# Editing an antibody against a Rotaria pentatricopeptide repeat protein

The target is a pentatricopeptide repeat-containing protein from the rotifer Rotaria, possibly a single domain of it. The modelled binding site is mostly helical, and the binder is an antibody Fv with a heavy chain (HC) and a light chain (LC).

Target sequence: MLNTFFKHRSINPIIFTQRYLTVKSDVDLNVQMKLLNDRKQFRKSLDLFDKYKENNINKLSSSTITQALKACAQICDLERGSTIHRLISSRINNDFYILASLIHLYMQCSDVSRAESLFDRSNKKTKAMLHKK

Starting antibody: VH: EVQLVQSGAEVKKPGESLKISCKGSGYSSSDNFAGWVRQMPGKGLEWMGIILLPVSLARYSPSFQGQVTISADKSITTAYLQWSSLKASDTAMYYCARGGGDSGNRFSHWGQGTLVTVSS VL: DIVMTQTPLSSPVTLGQPASISCRSSQSLYNLDDGSFLYWLQQRPGQPPRLLIYEVSNRFSGVPDRFSGSGAGTDFTLKISRVEAEDVGVYYCMQNNPSTATFGGGTKVEIK

Predicted complex (target, then binder):
């Protein structure tokens, strides 16, 4: 099971040390992260995400990436959140879910400058984008 | 379990304003997005737009841009769909949809619908 | 906009027989071989839509295994291996290319 992932996913030996606490696919990762996030176990959710993403973050579904960004927002892990932002930067212009989740992250973590920069890139006419209250 | 409860049916006249709601309950859903879908009588489904609830950031289908307003309350549990001036052609069933906690999709849960009737 | 075209418009089926519904997109859905953008919904008479299949081929929780989805690129199929009376309704494909969503026109499944 894990050995077949190694050939297609390239490439982190750490995955091979994660016996059946590990995720077999992006769908499995998404389901487990949602469960952990619903239980407010955001750190565990992000630990799971980190172990899996080393193979290829750009192949992860929009839903999985937004779960990670939601967890980052909830614990204000701005360093991890901004790292995710850089790694998926090519997807922002074509993925409203990722763009919107990044804006939420930066607003939640009080990085208003980056939130505004991202909002300016969005092609949306909204009058209430930054609800601070 | 996630539940989406929409506001009740509305009977309105052309030119009147209207705001309908979709309230999510159950803390099992981790999805912060809510979508709105129109179904005209006897017709198929039409995507109207989507909102990120915590910051009220909305994106609209081109067909609905400028025709409706999608918004959210401060508690991030309720999404709204609003018209400033209803037309008879707005007569339809309106659904909200959100993601759930047991899969990676964003349209796993649907509200019961709000029937809007606009007639003189 | 990505146009989703469903065929047939109506599928009258003898109880217990298979049904097959086709959905074609006007352009290839973004797909790194996982097909994450294609969904199938069921709408029974008088009810809201219900998710059946997500990401081309994954059955949603509580969906019977007689429903299966397949496809890639521009061509996608929903199959019901043995139609039951409760399967009567309209079936929609939906693409969710992360910036927008569009629905097919629907396929009515009914018992003849």
């Amino acid at each position: 099971m894990l050995n077949t992932f190694f050939k297609h996913r390239s490439i982190n030996p750490i995955i091979f040390t994660q016996r059946y606490l590990t995720v077999k696919s992006d769908v499995d990762l998404n389901v487990q992260m949602k469960l952990l996030n619903d239980r407010k176990q955001f750190r565990k959710s992000l630990d799971l995400f980190d172990k899996y993403k080393e193979n290829n973050i750009n192949k992860l579904s929009s839903s999985t990436i937004t779960q990670a960004l939601k967890a980052c927002a909830q614990i204000c892990d701005l360093e991890r959140g901004s790292t995710i932002h850089r790694l998926i930067s090519s997807r922002i212009n074509n993925d409203f879910y990722i763009l919107a989740s990044l804006i939420h992250l930066y607003m939640q973590c009080s990085d208003v400058s980056r939130a505004e920069s991202l909002f300016d890139r969005s092609n949306k006419k909204t009058k209430a984008m930054l609800h601070k209250k | 379990e996630v539940q989406l409860v929409q506001s009740g049916a509305e009977v309105k006249k052309p030119g009147e304003s209207l705001k309908i709601s979709c309230k999510g309950s159950g803390y099992s859903s981790s999805d912060n997005f809510a979508g709105w879908v129109r179904q005209m009588p006897g017709k198929g489904l039409e995507w109207m737009g989507i909102i990120l609830l915590p910051v009220s950031l909305a994106r609209y289908s081109p067909s609905f841009q400028g025709q409706v307003t999608i918004s959210a309350d401060k508690s991030i549990t309720t999404a709204y769909l609003q018209w400033s001036s209803l037309k008879a052609s707005d007569t339809a069933m309106y659904y909200c949809a959100r993601g759930g906690g047991d899969s990676g999709n964003r349209f796993s849960h649907w509200g019961q619908g709000t029937l809007v009737t606009v007639s003189s | 906009d990505i146009v989703m075209t469903q065929t047939p418009l109506s599928s009258p089926v003898t109880l217990g027989q298979p049904a097959s519904i086709s959905c074609r997109s006007s352009q290839s859905l973004y797909n790194l071989d996982d097909g994450s953008f294609l969904y199938w919904l069921q709408q029974r008479p008088g009810q809201p839509p219900r998710l059946l299949i997500y990401e081309v081929s994954n059955r949603f929780s509580g969906v019977p295994d007689r429903f299966s989805g397949s496809g890639a690129g521009t061509d996608f199929t929903l199959k019901i291996s043995r139609v039951e009376a409760e399967d009567v309704g309209v079936y929609y494909c939906m693409q969710n290319n992360p910036s927008t969503a569009t629905f097919g026109g629907g396929t009515k499944v009914e018992i003849k």

Every structure here, and every gain, loss or lack of change in binding, is a computed estimate rather than a measurement. Numbering runs sequentially along each chain, not by an antibody scheme. Antibody residues carry HC or LC, and unprefixed residues belong to the target.

At the start, HC F33, HC I50, HC L52 and HC L57 gather around a hydrophobic patch formed by target F96, Y97 and A100. HC CDR1 and CDR3 reach a more polar area that includes K34, D38, S62 and K70, while LC CDR3 lies along N94 to F96. Each variant is compared with its parent, the best design so far.

## LC N97D

Under the LC N97D variant, interaction with the target is predicted to be disfavoured. The original CDR3 asparagine has no stable contact with the target, and the variant cannot be placed reliably, so contacts do not explain the loss. The added negative charge may disturb the loop or sit poorly near target D95. The edit is dropped.

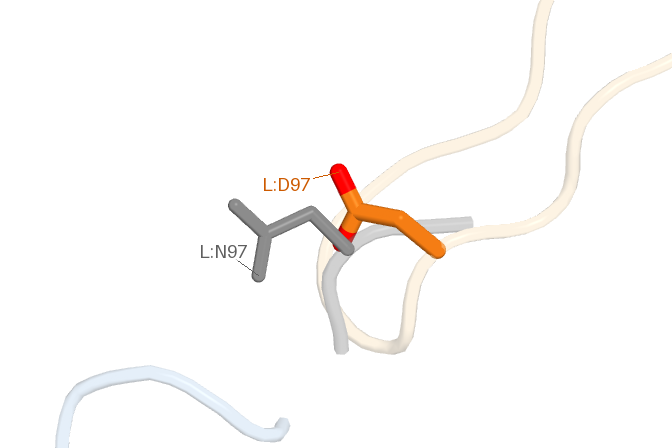
LC N97D has no target residue near enough to draw; close-ups show the old side chain in gray, the new one in orange and target residues in blue. Dashes in these pictures mark polar contacts in a single prediction; the text counts only contacts that most of the models share.

## HC P54H and R59P

The HC P54H and R59P mutant shows greatly diminished binding in the prediction. In the parent's CDR2, HC P54 rests against target H104 and HC R59 against F96. No dependable binding geometry emerges after the edits. Proline restricts the backbone, so removing one and introducing another could reshape this region, though neither edit can be singled out. The parent stays.

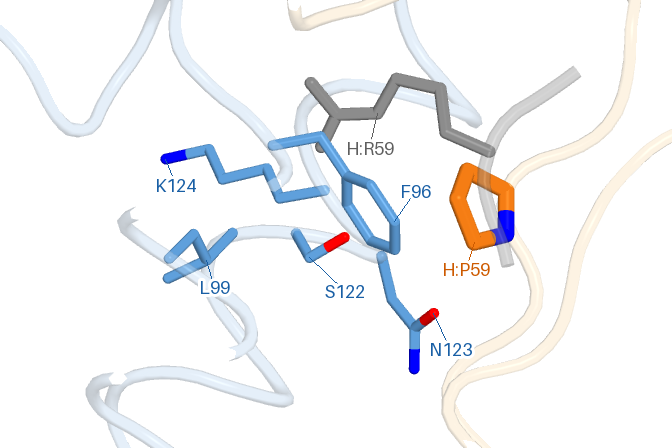
HC R59P is shown with target F96, L99, S122, N123 and K124.

## HC R59K and D102I

For the variant with HC R59K and D102I, predicted affinity is higher than the parent's. Lysine at HC 59 keeps both the positive charge and the packing against F96. In CDR3, HC D102 only grazes V31, whereas the new isoleucine settles against L35.

Matching a hydrophobic side chain to a hydrophobic stretch of helix is a plausible source of the gain, although the edits are not tested separately. Elsewhere, the hydrogen bond from the HC G104 backbone to S63 disappears, as does the packing of LC Y54 on V27. A potentially repulsive approach of LC E55 to D26 goes too. Both edits are carried forward.

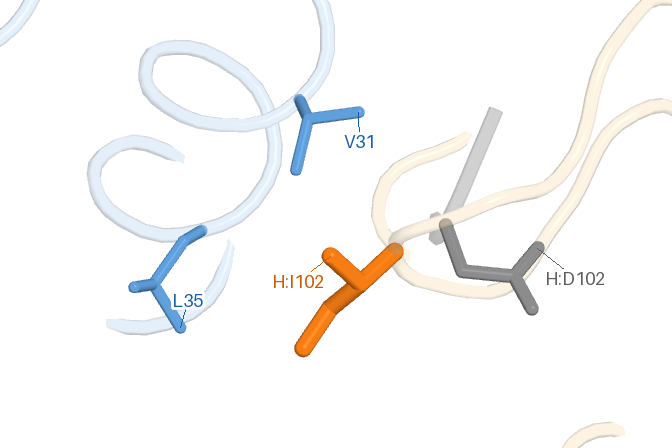
HC D102I is shown with target V31 and L35.

## HC S30T

With HC S30T, the modelled complex seems about as tightly bound as before. This CDR1 residue keeps its backbone hydrogen bond to K70, and threonine, larger by a methyl group, also leans on that lysine. Nearby, HC S28 gains packing and a hydrogen bond with D38. Added contacts do not always make a better design, and the edit is not kept.

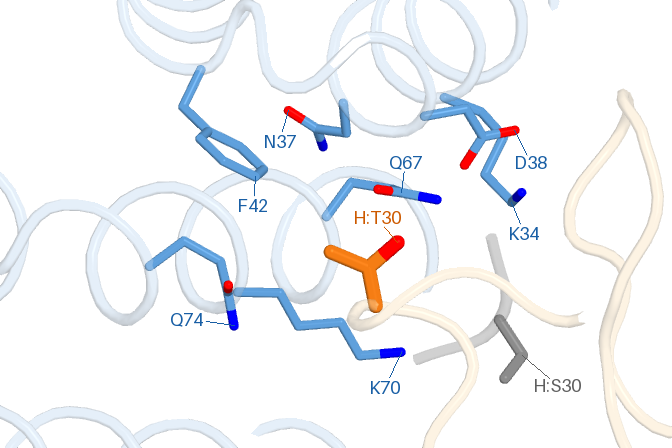
HC S30T is shown near target K34, N37, D38 and K70, with the parent laid onto the new pose.

## HC S30T and R106A, LC L32S and N96T

When it comes to HC S30T and R106A with LC L32S and N96T, predicted binding gets much worse. In the parent, HC R106 in CDR3 hydrogen bonds to S62 and T66 and lies against Y97. LC N96, in the other CDR3, both touches and hydrogen bonds to Y97, while LC L32 in CDR1 only skims N58 to S61.

The variant has no trustworthy placement. Since HC S30T alone is neutral, disruption around Y97 is a reasonable suspect: alanine cannot supply arginine's reach or side-chain hydrogen bonds. The whole set is discarded.

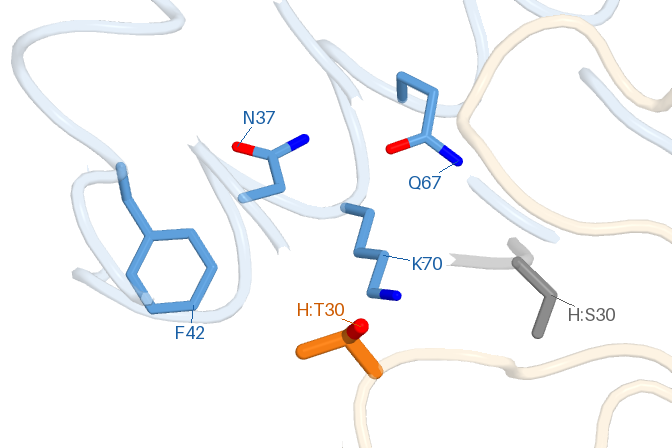
HC S30T is shown with target N37, F42, Q67 and K70, with the variant laid onto the parent's pose.

## HC Y27R and L52F

Under HC Y27R and L52F, the interaction is expected to be strongly disfavoured. The parent sets HC Y27 of CDR1 against D38 and HC L52 of CDR2 against A100, but the variant's contacts are uncertain. A rigid phenyl ring may not fit where leucine meets the helix, or losing the tyrosine may unsettle CDR1. Neither edit is retained.

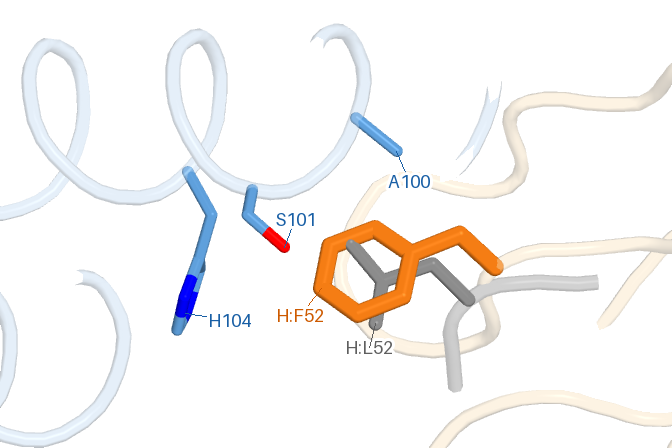
HC L52F is shown with target A100, S101 and H104.

## HC S28H, V55M and A58Y, LC N96V

In the mutant combining HC S28H, V55M and A58Y with LC N96V, computed binding is sharply diminished. Beforehand, HC V55 nestles against H104 and M107, HC S28 brushes D38 and K70, and HC A58 just reaches F96 and T126. The variant yields no reliable complex to inspect.

All the HC edits add bulk and could crowd the interface, while valine at LC 96 has no polar side chain to bond with Y97. Any of these could contribute, and the parent is unchanged.

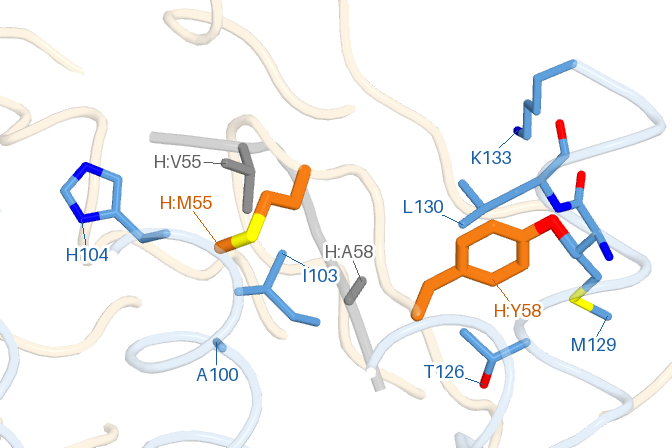
HC V55M and A58Y are shown with target residues including A100, I103, H104, T126 and M129.

## HC P54S and LC L32E

The variant carrying HC P54S and LC L32E has lower predicted affinity than the parent. Serine at HC 54 still touches H104 and adds a hydrogen bond to it, while glutamate at LC 32 loses leucine's faint contact with N58 to S61. The antibody shifts: HC S29 gains a hydrogen bond to Q74, and HC V55 trades H104 for I103.

One reading is that proline's hold on the loop's shape is worth more than the new hydrogen bonds. The pair is set aside.

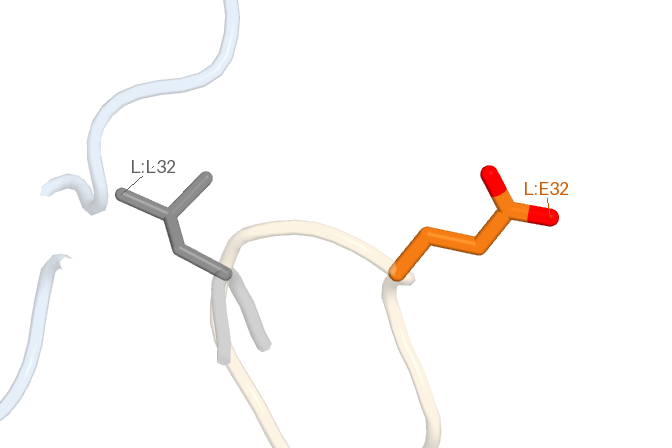
LC L32E is shown with the parent laid onto the new pose and no target residue close enough to draw.

## HC N32M and F33S

With HC N32M and F33S, the modelled complex seems far more loosely bound. In the parent's CDR1, HC N32 hardly meets K70, but HC F33 spans F96, Y97 and A100. The variant cannot be positioned with confidence. Small, polar serine is unlikely to replace an aromatic ring on this patch, although the methionine may also play a part. Both edits are rejected.

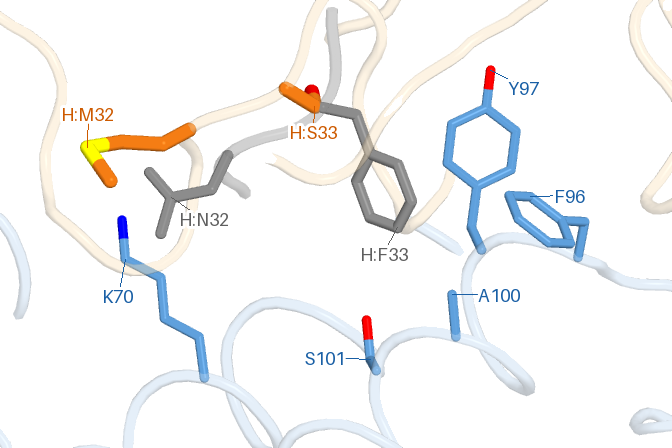
HC F33S and N32M are shown with target K70, F96, Y97, A100 and S101, with the variant laid onto the parent's pose.

## LC L32W

As for LC L32W, predicted binding stays about where it was. Leucine only skirts N58 to S61, whereas tryptophan lies against S61 and R91. This position appears to have room for a large ring but little to gain from it, so the parent keeps leucine.

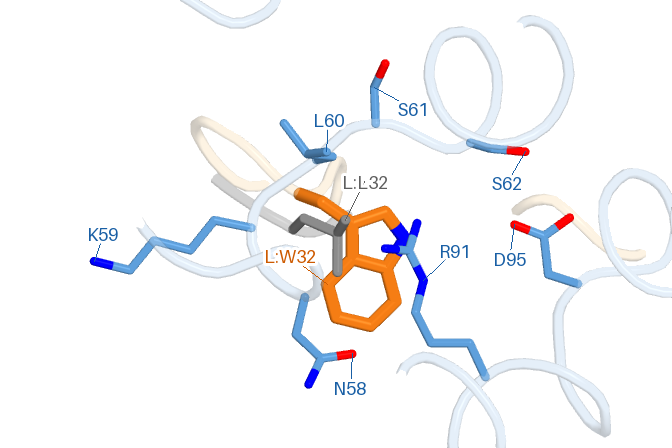
LC L32W is shown with target N58 to S62, R91 and D95.

## LC L32E

Under LC L32E alone, the interaction is predicted to be essentially unaffected. Of leucine's light contacts, glutamate retains only a touch on N58. The antibody shifts, bringing LC D33 against R91 and LC D34 against S62, with a hydrogen bond to that serine's backbone.

The edit is not adopted, but it is a useful control. Because it is neutral on the same parent, the earlier loss with HC P54S and LC L32E points to HC P54S, alone or in combination.

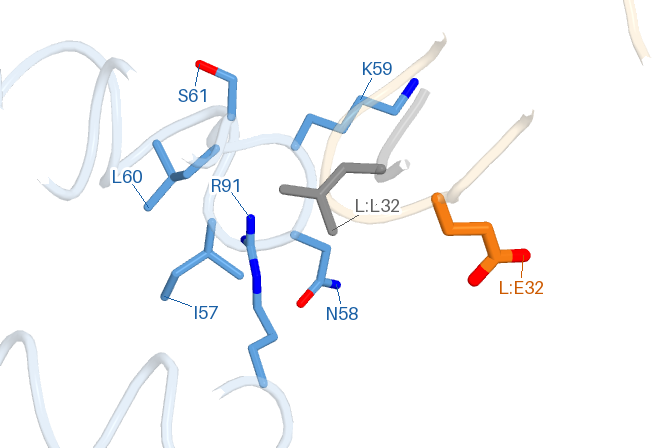
LC L32E is shown with target I57 to S61 and R91.

## HC A58N and LC P98I

The HC A58N and LC P98I mutant has diminished binding in the model. HC 58 remains marginal, brushing F96 and K125 instead of F96 and T126. Isoleucine at LC 98 preserves proline's packing on D95 and the backbone-to-backbone hydrogen bond with F96, and also reaches N94. The pose moves, and HC S30 gains a hydrogen bond to K34.

These contacts do not account for the decline. Losing proline's rigidity in LC CDR3 is one possible cost. Neither edit goes forward.

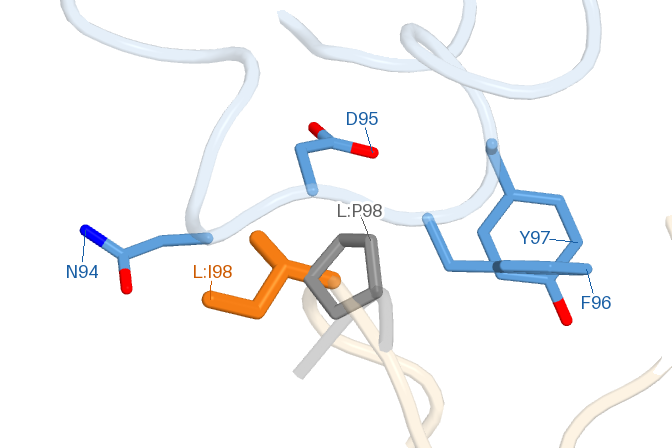
LC P98I is shown with target N94, D95, F96 and Y97.

## LC Y54F

For variant LC Y54F, computed affinity is higher than the parent's. The edit removes a hydroxyl from a framework residue just before CDR2. The tyrosine touches V27 in the starting design, but neither it in the current parent nor the new phenylalanine holds a steady target contact, so the gain has no direct explanation there. The edit joins the parent.

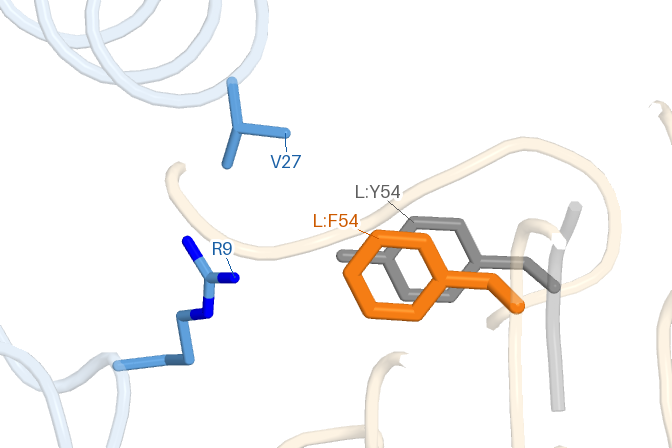
LC Y54F is shown with target R9 and V27.

## HC S30T, G99Q, G101D and S103H

With HC S30T, G99Q, G101D and S103H, the predicted complex seems more tightly bound. HC T30 keeps the backbone hydrogen bond to K70 and adds packing against N37 and K70. CDR3 positions that had no lasting contact now engage: HC Q99 hydrogen bonds to K70, and HC H103 rests on V31 while its backbone bonds to N30. HC D101, like the glycine it replaces, only grazes K34.

As the pose shifts, HC D31 forms a salt bridge with K34 and HC S28 meets D38, while HC R106 gives up its packing on S62 and its hydrogen bond to T66. Better polar partners for the target's lysines may underlie the gain, but no single edit can be credited. All four are kept.

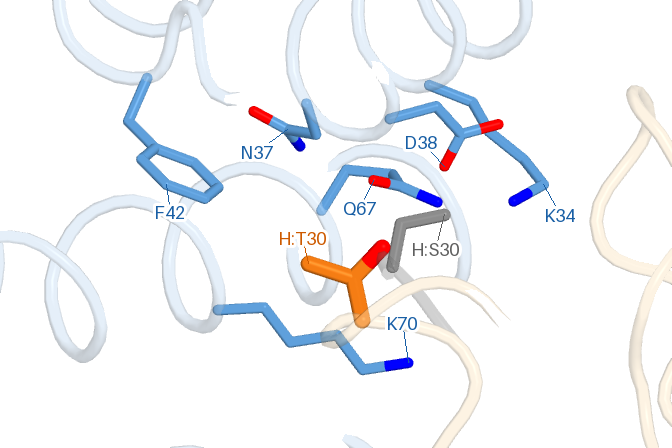
HC S30T is shown with target K34, N37, D38, F42, Q67 and K70.

## The resulting design

The best design combines HC S30T, R59K, G99Q, G101D, D102I and S103H with LC Y54F. It is predicted to bind far better than the starting antibody, with moderate confidence in the modelled interface.

Final antibody: VH: EVQLVQSGAEVKKPGESLKISCKGSGYSSTDNFAGWVRQMPGKGLEWMGIILLPVSLAKYSPSFQGQVTISADKSITTAYLQWSSLKASDTAMYYCARQGDIHGNRFSHWGQGTLVTVSS VL: DIVMTQTPLSSPVTLGQPASISCRSSQSLYNLDDGSFLYWLQQRPGQPPRLLIFEVSNRFSGVPDRFSGSGAGTDFTLKISRVEAEDVGVYYCMQNNPSTATFGGGTKVEIK

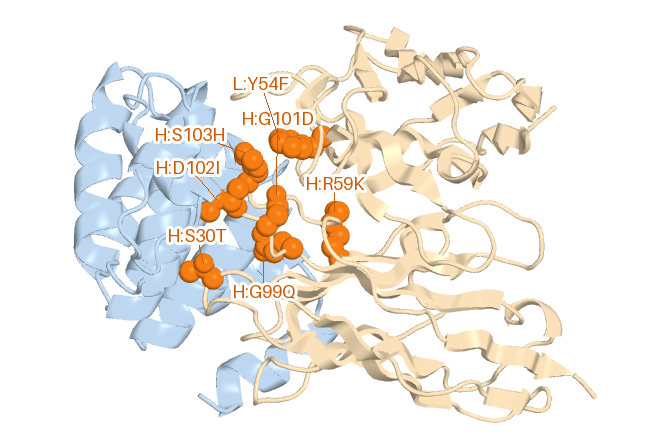
The whole final complex shows the target in pale blue and the antibody in pale orange, with side chains that differ from the start as orange spheres.

## What this target wants from a binder

The predictions favour a close hydrophobic fit over target F96, Y97 and A100, supplied by an aromatic ring at HC 33 and aliphatic side chains at HC 50, 52 and 57. HC P54 and HC V55 extend this surface to H104, and HC K59 flanks F96. Around it, they favour a long hydrogen-bond donor at HC 106 for S62, an amide at LC 96 for Y97, and proline at LC 98, whose backbone pairs with F96.

On the neighbouring helices, the favoured designs offer L35 a hydrophobic side chain at HC 102 and V31 a ring at HC 103. They give K70 hydrogen-bond partners at HC 30 and 99, and K34 an acidic partner at HC 31. The edits in this area come in groups, so their individual worth is inferred. Phenylalanine is preferred over tyrosine at LC 54, while tryptophan or glutamate at LC 32 makes little difference.

The predictions argue against aspartate at LC 97. They also disfavour combinations that add bulk to HC CDR2, introduce proline at HC 59, remove the prolines at HC 54 or LC 98, or strip away the side chains surrounding target Y97.